# Fitting an antibody to an ABM domain-containing protein

The target, an ABM domain-containing protein, presents a mostly helical site where greasy side chains lie among acidic and polar ones. An antibody must cover the nonpolar surface without burying charges that have no partner. Every structure and outcome here is computed, and none is measured.

Target: MTISVIANIKAKSDQKETLEALLKSVIEPTLQEEGCLKYELYISENDSSRYFFLEEWRSREDLNIHLASDYIQSLFGNIQSLIESSDIVEIKKI

Starting design: VH: EVQLVESGGGLVQPGGSLRLSCAASGFSIEKYGIHWVRQAPGKGLEWVGLIFQLFSDIIYDPKFQDRATISADNSKNTAYLQMNSLRAEDTAVYYCARGKGVILRYWGQGTLVTVSS VL: DIQMTQSPSSLSASVGDRVTITCRASRDINYRVNWYQQKPGKAPKVLIYYASRLAEGVPSRFSGSGSGTDYTLTISSLQPEDFATYYCLQIYRFLATFGQGTKVEIK

Predicted complex (target, then binder):
Amino acid sequence: MTISVIANIKAKSDQKETLEALLKSVIEPTLQEEGCLKYELYISENDSSRYFFLEEWRSREDLNIHLASDYIQSLFGNIQSLIESSDIVEIKKI
Amino acid sequence: EVQLVESGGGLVQPGGSLRLSCAASGFSIEKYGIHWVRQAPGKGLEWVGLIFQLFSDIIYDPKFQDRATISADNSKNTAYLQMNSLRAEDTAVYYCARGKGVILRYWGQGTLVTVSS
Amino acid sequence: DIQMTQSPSSLSASVGDRVTITCRASRDINYRVNWYQQKPGKAPKVLIYYASRLAEGVPSRFSGSGSGTDYTLTISSLQPEDFATYYCLQIYRFLATFGQGTKVEIK
Repeated sequence: MTISVIANIKAKSDQKETLEALLKSVIEPTLQEEGCLKYELYISENDSSRYFFLEEWRSREDLNIHLASDYIQSLFGNIQSLIESSDIVEIKKI
Repeated sequence: EVQLVESGGGLVQPGGSLRLSCAASGFSIEKYGIHWVRQAPGKGLEWVGLIFQLFSDIIYDPKFQDRATISADNSKNTAYLQMNSLRAEDTAVYYCARGKGVILRYWGQGTLVTVSS
Repeated sequence: DIQMTQSPSSLSASVGDRVTITCRASRDINYRVNWYQQKPGKAPKVLIYYASRLAEGVPSRFSGSGSGTDYTLTISSLQPEDFATYYCLQIYRFLATFGQGTKVEIK
């Protein structure tokens, strides 16, 4: 059973470039994970400071391994001062 | 091919200092966590700390916080461990290892540091 | 700061034996444990990651299990090349801790 995730991340106005660089930096290593089925970063066309990850994971365990990875833990620790808000939700197609 | 080669070990007197090098090839050290691990003769593995340049993270085991400095020189693709105020119990083989995800898969061969008078 | 207590510290076994090594964390580590094999004069080699996942190229006679604070490495049928020292390692948030090791010796 696959897990689909949307992460909605809003940058502080003066931190957009720094945040974007860090978010991009985890795309390649994430795509190399065996359990990663989709990992795409988008920017809102209506709010240039708002980013979205669209993700799909092979299993709950694979998502948990991703969240435990050194680069994701480092990402989360380093973006807190750069973001205004974040909202990470699991979704399913209806 | 991913490789790590430690160097800079040797004999040091108590109270002295030493800087170890971890030369990397086959990957850029700024993109991965580089860990230092040591092993006293006949003893177990002991984690010293890491540097993860991509995120500006440098983390130490608290027992080494006051005496160790981990750094890197990207032009040489090399990480460093500086140890100060050395004691006999710091005698060990020092390894560097590359982290990726949840795994320390690639390790160097180790370099021996001997602290004796 | 998480402590890892590994047992036994050593054991003697014969080829073909089932071997079990345990590691106890001072608090819940939520599967964040890896198992390493080390032979004399060599660097450690990863066997198991995330408590139960077999690392690439590692024989299927190695397996890992556990949850919470208690984790186990099992070798189902010991082979001559398996005589080595085994370590558990946890990495939680930015700190890593090895167990003290288990030496597996030929009987």

Numbering runs sequentially along each chain. Antibody residues are marked VH or VL, and their contact partners belong to the target. Each variant is built on the best design so far, the template, and compared with it.

## Variant 1

Which way does affinity move with VH Val102 to Ile?

Prediction: Downward. This CDR-H3 valine packs against target Ile65 and Ala68, and so does isoleucine. The contacts leave the loss unexplained, though the extra carbon may crowd a snug fit. The template stays.

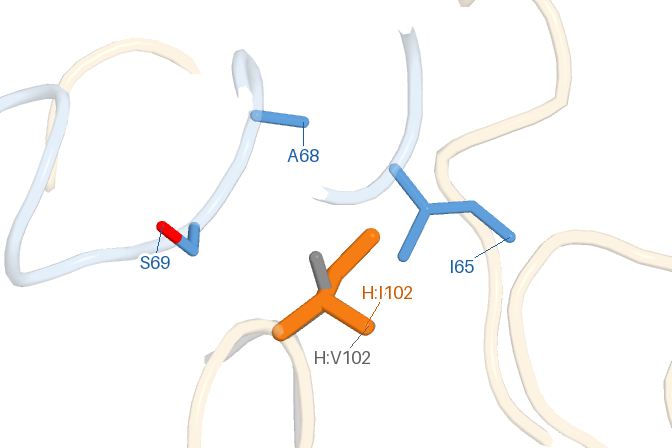
VH Val102 to Ile beside target Ile65, Ala68 and Ser69, with the old side chain gray, the new one orange and target residues blue. These views use one predicted model apiece and draw its polar contacts as dashes; some don't hold up in repeat predictions, and the text doesn't count them.

## Variant 2

Do VH Gly33 to Ala, VH Arg105 to Tyr and VL Arg93 to Asn make the antibody stick better?

Prediction: No, they make binding far worse, and the template stays. Beforehand, VH Gly33 grazes Asp70, VL Arg93 grazes Gln73, and VH Arg105 has no lasting contact. The variant cannot be placed reliably on the target, a loss these marginal contacts do not explain.

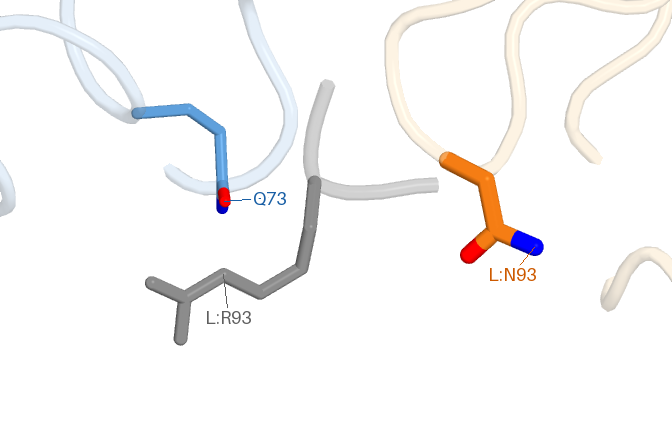
VL Arg93 to Asn beside target Gln73.

## Variant 3

Does VL Arg53 to Tyr improve binding?

Prediction: No, it binds far worse. Although close to the like-charged target Arg58, this CDR-L2 arginine forms salt bridges with Glu61 and Asp62 and packs against Glu61 and Ile65. With tyrosine, no dependable pose emerges, plausibly because a neutral ring cannot pair with the acids. Arginine stays.

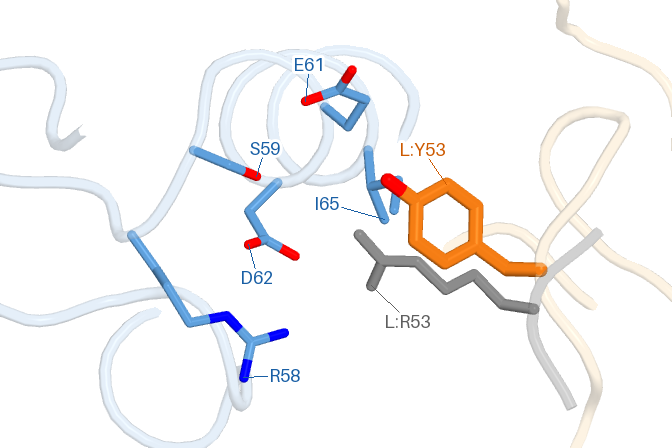
VL Arg53 to Tyr among target Arg58, Glu61, Asp62 and Ile65.

## Variant 4

Evaluate VH Phe52 to Ile, VH Gly99 to Trp and VH Lys100 to Pro: better, worse or equivalent?

Prediction: A far worse binder, so the template stays. There, VH Phe52 rests on Asp70, Tyr71 and Ser74, VH Gly99 brushes Asp70, and VH Lys100 hydrogen-bonds to Gln32. The variant's placement is uncertain. Losing a ring, adding bulk or replacing a hydrogen-bond donor with rigid proline could each contribute.

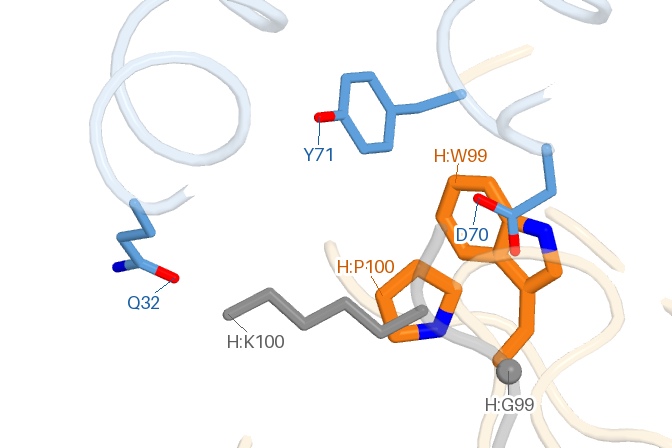
VH Lys100 to Pro and VH Gly99 to Trp, laid onto the template's pose near target Gln32, Asp70 and Tyr71.

## Variant 5

Where does affinity go with VL Arg53 to Lys?

Prediction: Sharply downward. Lysine keeps the positive charge that faces Glu61 and Asp62, yet yields no reliable pose. Charge alone seems insufficient: arginine's longer reach and broad guanidinium group probably let it engage both acids. The template is unchanged.

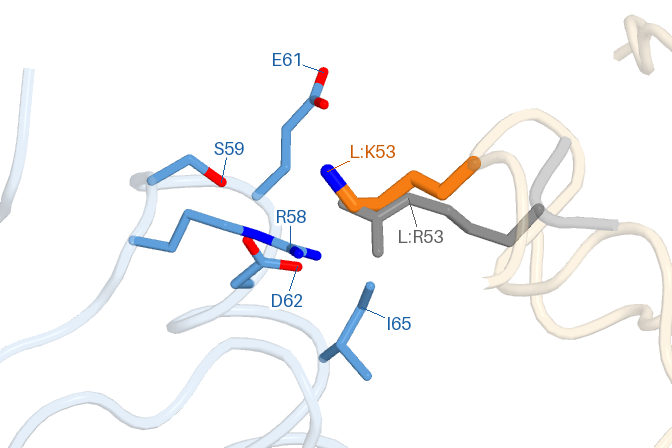
VL Arg53 to Lys among target Arg58, Glu61, Asp62 and Ile65.

## Variant 6

Is the grip tighter with VH Gly33 to Val, VL Arg32 to Lys and VL Arg93 to His?

Prediction: No, it is much weaker, and the template stays. The original residues skim Asp70, pack against Ala68 and skim Gln73, respectively. The variant has no trustworthy pose. Branched valine may crowd the space near Asp70, but no mutation is isolated.

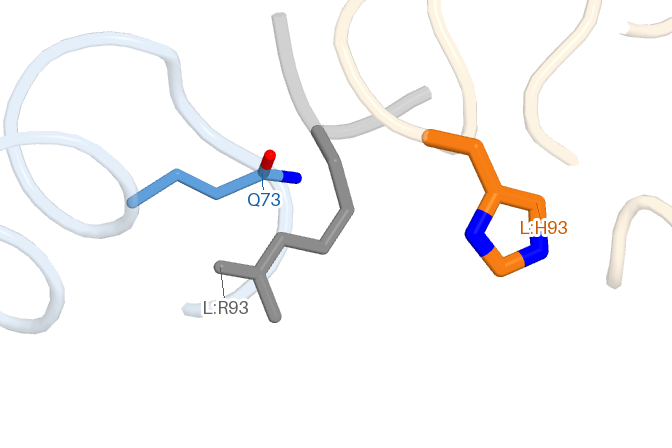
VL Arg93 to His, laid onto the template's pose near target Gln73.

## Variant 7

Does VL Ile91 to Leu help the antibody bind?

Prediction: Yes, binding goes up. Neither side chain at this CDR-L3 position touches the target steadily, and VH Asp57 even loses its hydrogen bond to Asn78. The contacts do not explain the gain; leucine may support the neighbouring loops better. This becomes the template.

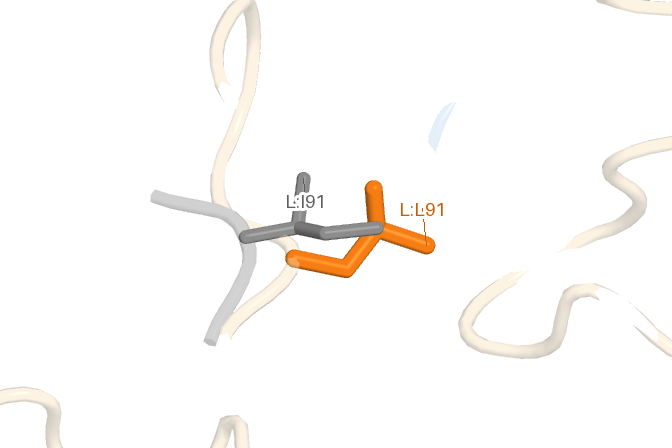
VL Ile91 to Leu, with no target residue near enough to draw.

## Variant 8

How do VH Phe52 to His, VL Tyr31 to Lys and VL Arg32 to Leu compare with the template?

Prediction: A worse binder, so the template stays. VH His52 only brushes Asp70, Tyr71 and Ser74, where phenylalanine packs. VL Lys31 gains a glancing contact with Glu61, and VL Leu32 keeps the packing on Ala68. Elsewhere, VH Lys100 loses its hydrogen bond to Gln32, VH Gly101 loses one to Asp70, and VL Tyr50 leaves Asn64. The smaller, more polar ring may contribute to this loosening.

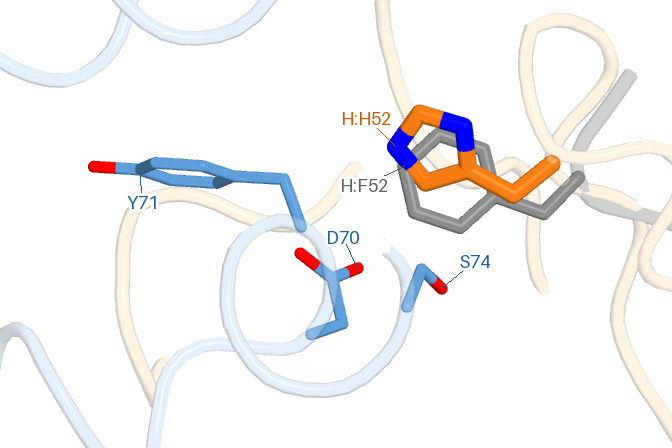
VH Phe52 to His beside target Asp70, Tyr71 and Ser74.

## Variant 9

Which way does affinity move with VH Glu30 to Tyr, VH Gly33 to Ala and VL Phe94 to Arg?

Prediction: Upward, and all three carry forward. VL Arg94 packs against Gln73, whereas the template's phenylalanine merely grazes Ser74. VH Ala33 now brushes Asp70, while VH position 30 still makes no steady contact. A more positive antibody may suit this acidic site, but credit cannot be divided. Alanine also appears in variant 2, so its effect seems to depend on context.

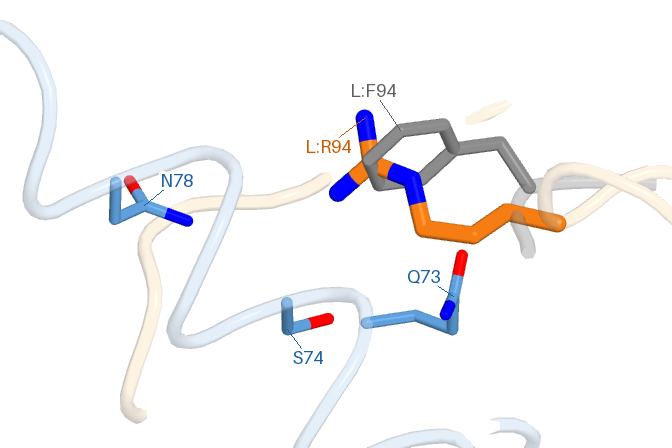
VL Phe94 to Arg beside target Gln73, Ser74 and Asn78.

## Variant 10

Would VH Phe55 to Lys, VH Asp57 to Thr and VH Val102 to Tyr strengthen binding?

Prediction: No, they weaken it greatly, and the template stays. There, VH Phe55 nestles among Leu22, Tyr71, Ser74, Leu75 and Asn78, with a backbone hydrogen bond to Asn78. VH Asp57 hydrogen-bonds to Ser74 and, once again, Asn78. No convincing pose remains. Lysine probably suits that greasy patch poorly, and tyrosine may overfill valine's space by Ile65 and Ala68.

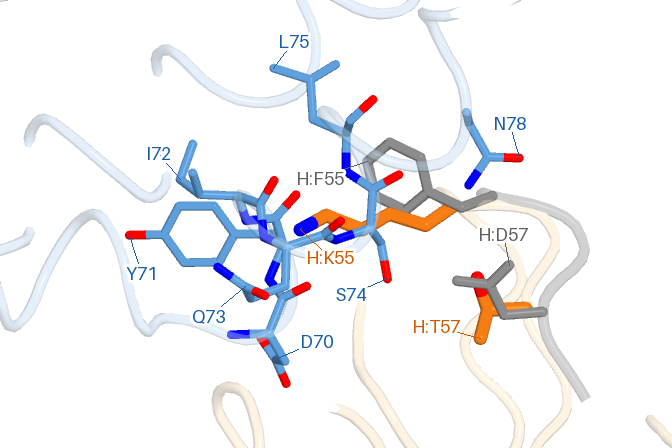
VH Phe55 to Lys and VH Asp57 to Thr, laid onto the template's pose near target Tyr71, Ser74, Leu75 and Asn78.

## Variant 11

Do VH Gly101 to Asp, VH Val102 to Leu and VL Arg53 to Gly improve binding?

Prediction: No, binding is far worse, with no settled pose, and the template stays. VH Gly101 hydrogen-bonds through its backbone to Asp70, so aspartate here could bring like charges together. Leucine enlarges the side chain facing Ile65 and Ala68, and glycine cannot form salt bridges with Glu61 and Asp62. Any of these could matter.

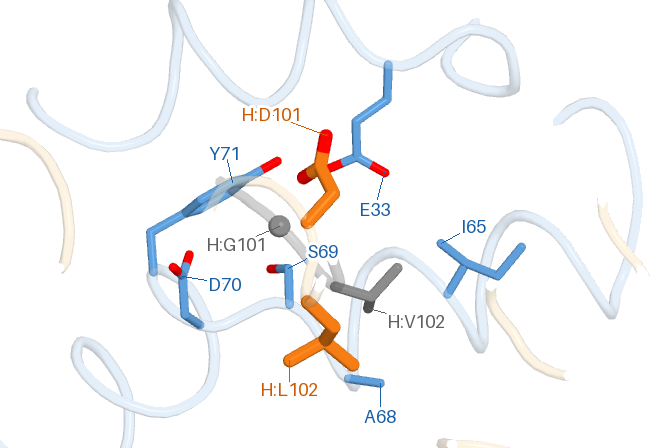
VH Gly101 to Asp and VH Val102 to Leu, laid onto the template's pose near target Ile65, Ala68 and Asp70.

## Variant 12

Evaluate VH Phe55 to Glu, VH Asp57 to Asn and VH Lys100 to His: better, worse or equivalent?

Prediction: A much worse binder that cannot be positioned with confidence. Glutamate, like lysine, brings a charge to the patch around Leu22 and Leu75. The other mutations alter the hydrogen-bond partners of Ser74, Asn78 and Gln32, so the cause may be shared. The template stays.

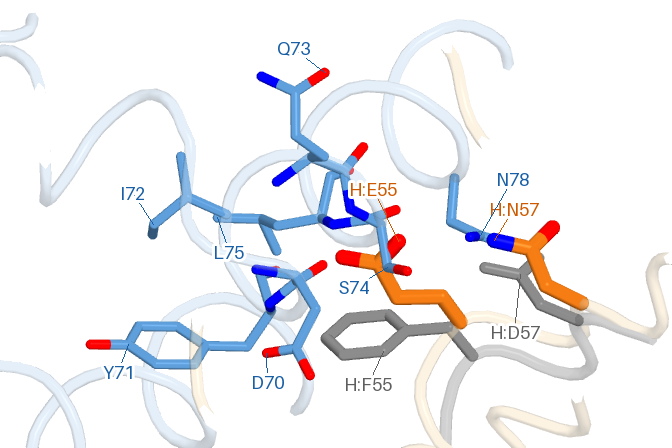
VH Phe55 to Glu and VH Asp57 to Asn, laid onto the template's pose near target Tyr71, Ser74, Leu75 and Asn78.

## Variant 13

What happens to affinity with VH Ala33 to Val, VH Phe52 to Tyr and VH Gly101 to Arg?

Prediction: It falls steeply, and the template stays. All three original residues touch Asp70, and every replacement is larger. No reliable pose results, suggesting that crowding outweighs any attraction between arginine and the acid.

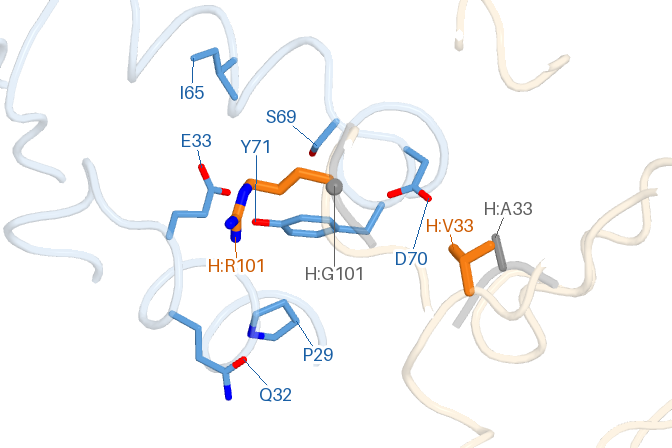
VH Gly101 to Arg and VH Ala33 to Val near target Gln32, Glu33, Asp70 and Tyr71.

## Variant 14

Does the antibody hold on better with VH Phe55 to Leu, VH Gly99 to Tyr and VL Arg32 to Thr?

Prediction: No, binding is worse, and the template stays. The pose shifts: VH Leu55 packs against Ala21, Leu22 and Ser25, and VH Phe52 loses Asp70, Tyr71 and Ser74. VH Tyr99 skims Gln32 and Asp70, while VL Thr32 packs against Ala68. VH Tyr32 gains packing on Glu28 and, like VH Gly101, a hydrogen bond to Gln32. These gains apparently cannot replace the aromatic packing around Tyr71.

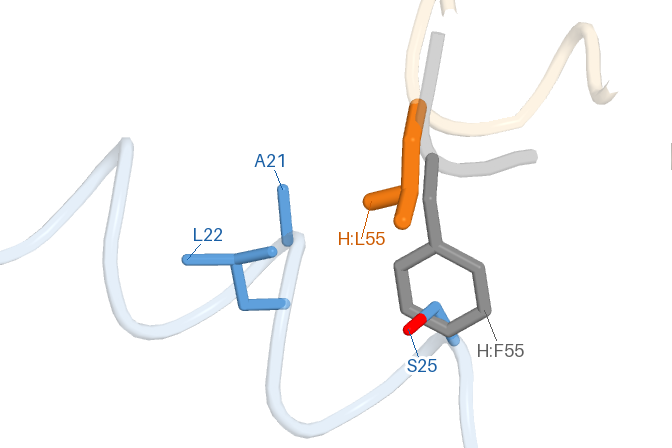
VH Phe55 to Leu beside target Ala21, Leu22 and Ser25, with the old binder laid onto the new pose.

## Variant 15

Does VL Ala96 to Tyr improve binding?

Prediction: Yes, binding goes up. Alanine at this CDR-L3 position has no steady target contact, whereas tyrosine just reaches Asp70. VL Arg32 also regains its packing on Ala68. The ring may fill spare room and steady nearby loops. This becomes the template.

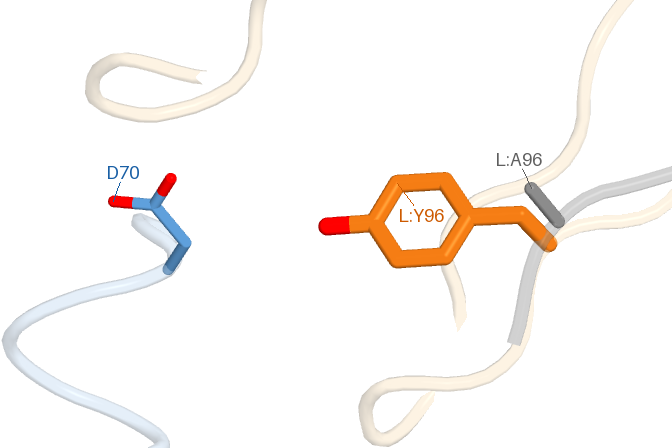
VL Ala96 to Tyr beside target Asp70.

## Variant 16

Do VH Phe52 to His, VH Gly101 to Ser and VL Arg93 to Asn give a better, worse or equivalent binder?

Prediction: A worse one, so the template stays. VH His52 packs against Tyr71 but no longer Asp70 or Ser74. VH Ser101 keeps the backbone-to-backbone hydrogen bond with Asp70 but loses glycine's other bond to it. VL Asn93 grazes Gln73, as arginine does. The thinner contacts around Asp70 plausibly explain the decline.

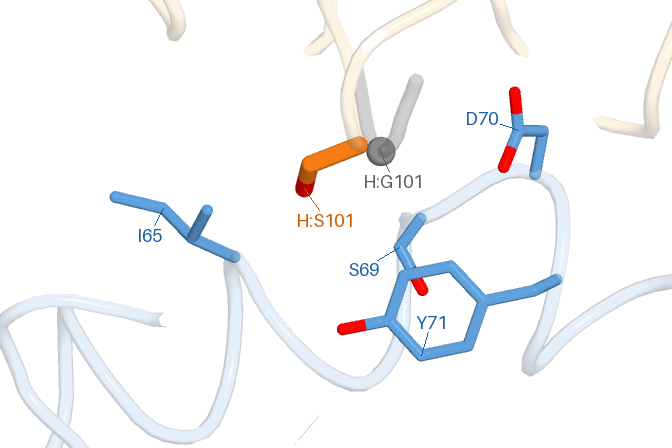
VH Gly101 to Ser beside target Ile65, Ser69, Asp70 and Tyr71.

## What the target wants

The best design is variant 15, which carries VH Tyr30 and Ala33 with VL Leu91, Arg94 and Tyr96. It has a confidently modelled interface and is predicted to bind far better than the start.

Final design: VH: EVQLVESGGGLVQPGGSLRLSCAASGFSIYKYAIHWVRQAPGKGLEWVGLIFQLFSDIIYDPKFQDRATISADNSKNTAYLQMNSLRAEDTAVYYCARGKGVILRYWGQGTLVTVSS VL: DIQMTQSPSSLSASVGDRVTITCRASRDINYRVNWYQQKPGKAPKVLIYYASRLAEGVPSRFSGSGSGTDYTLTISSLQPEDFATYYCLQLYRRLYTFGQGTKVEIK

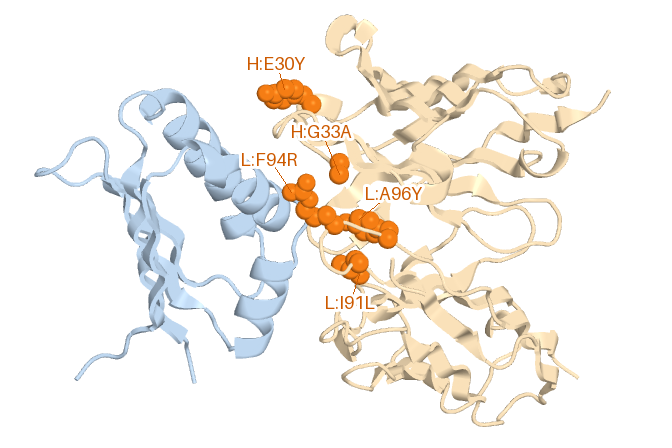
The whole final complex, with the target pale blue, the binder pale orange and side chains that differ from the start as orange spheres.

The predictions favor phenylalanines at VH 52 and 55 around target Tyr71, compact VH Val102 against Ile65 and Ala68, and VL Arg53 bridging Glu61 and Asp62. Glycine at VH 101 lets the backbone bond to Asp70. VH Asp57 and Lys100 supply hydrogen bonds to Ser74, Asn78 and Gln32, while VH Leu54 covers Ser25 and VL Tyr50 covers Glu61, Asn64 and Ile65. The predicted gains come from the margins, notably leucine at VL 91 and tyrosine at VL 96.

The clearest things to avoid are replacing VL Arg53, even with lysine, and enlarging VH Val102. With less certainty, because these mutations come in groups, the predictions also disfavor charge at VH 55, histidine at VH 52, and bulk at VH 33, 99 or 101.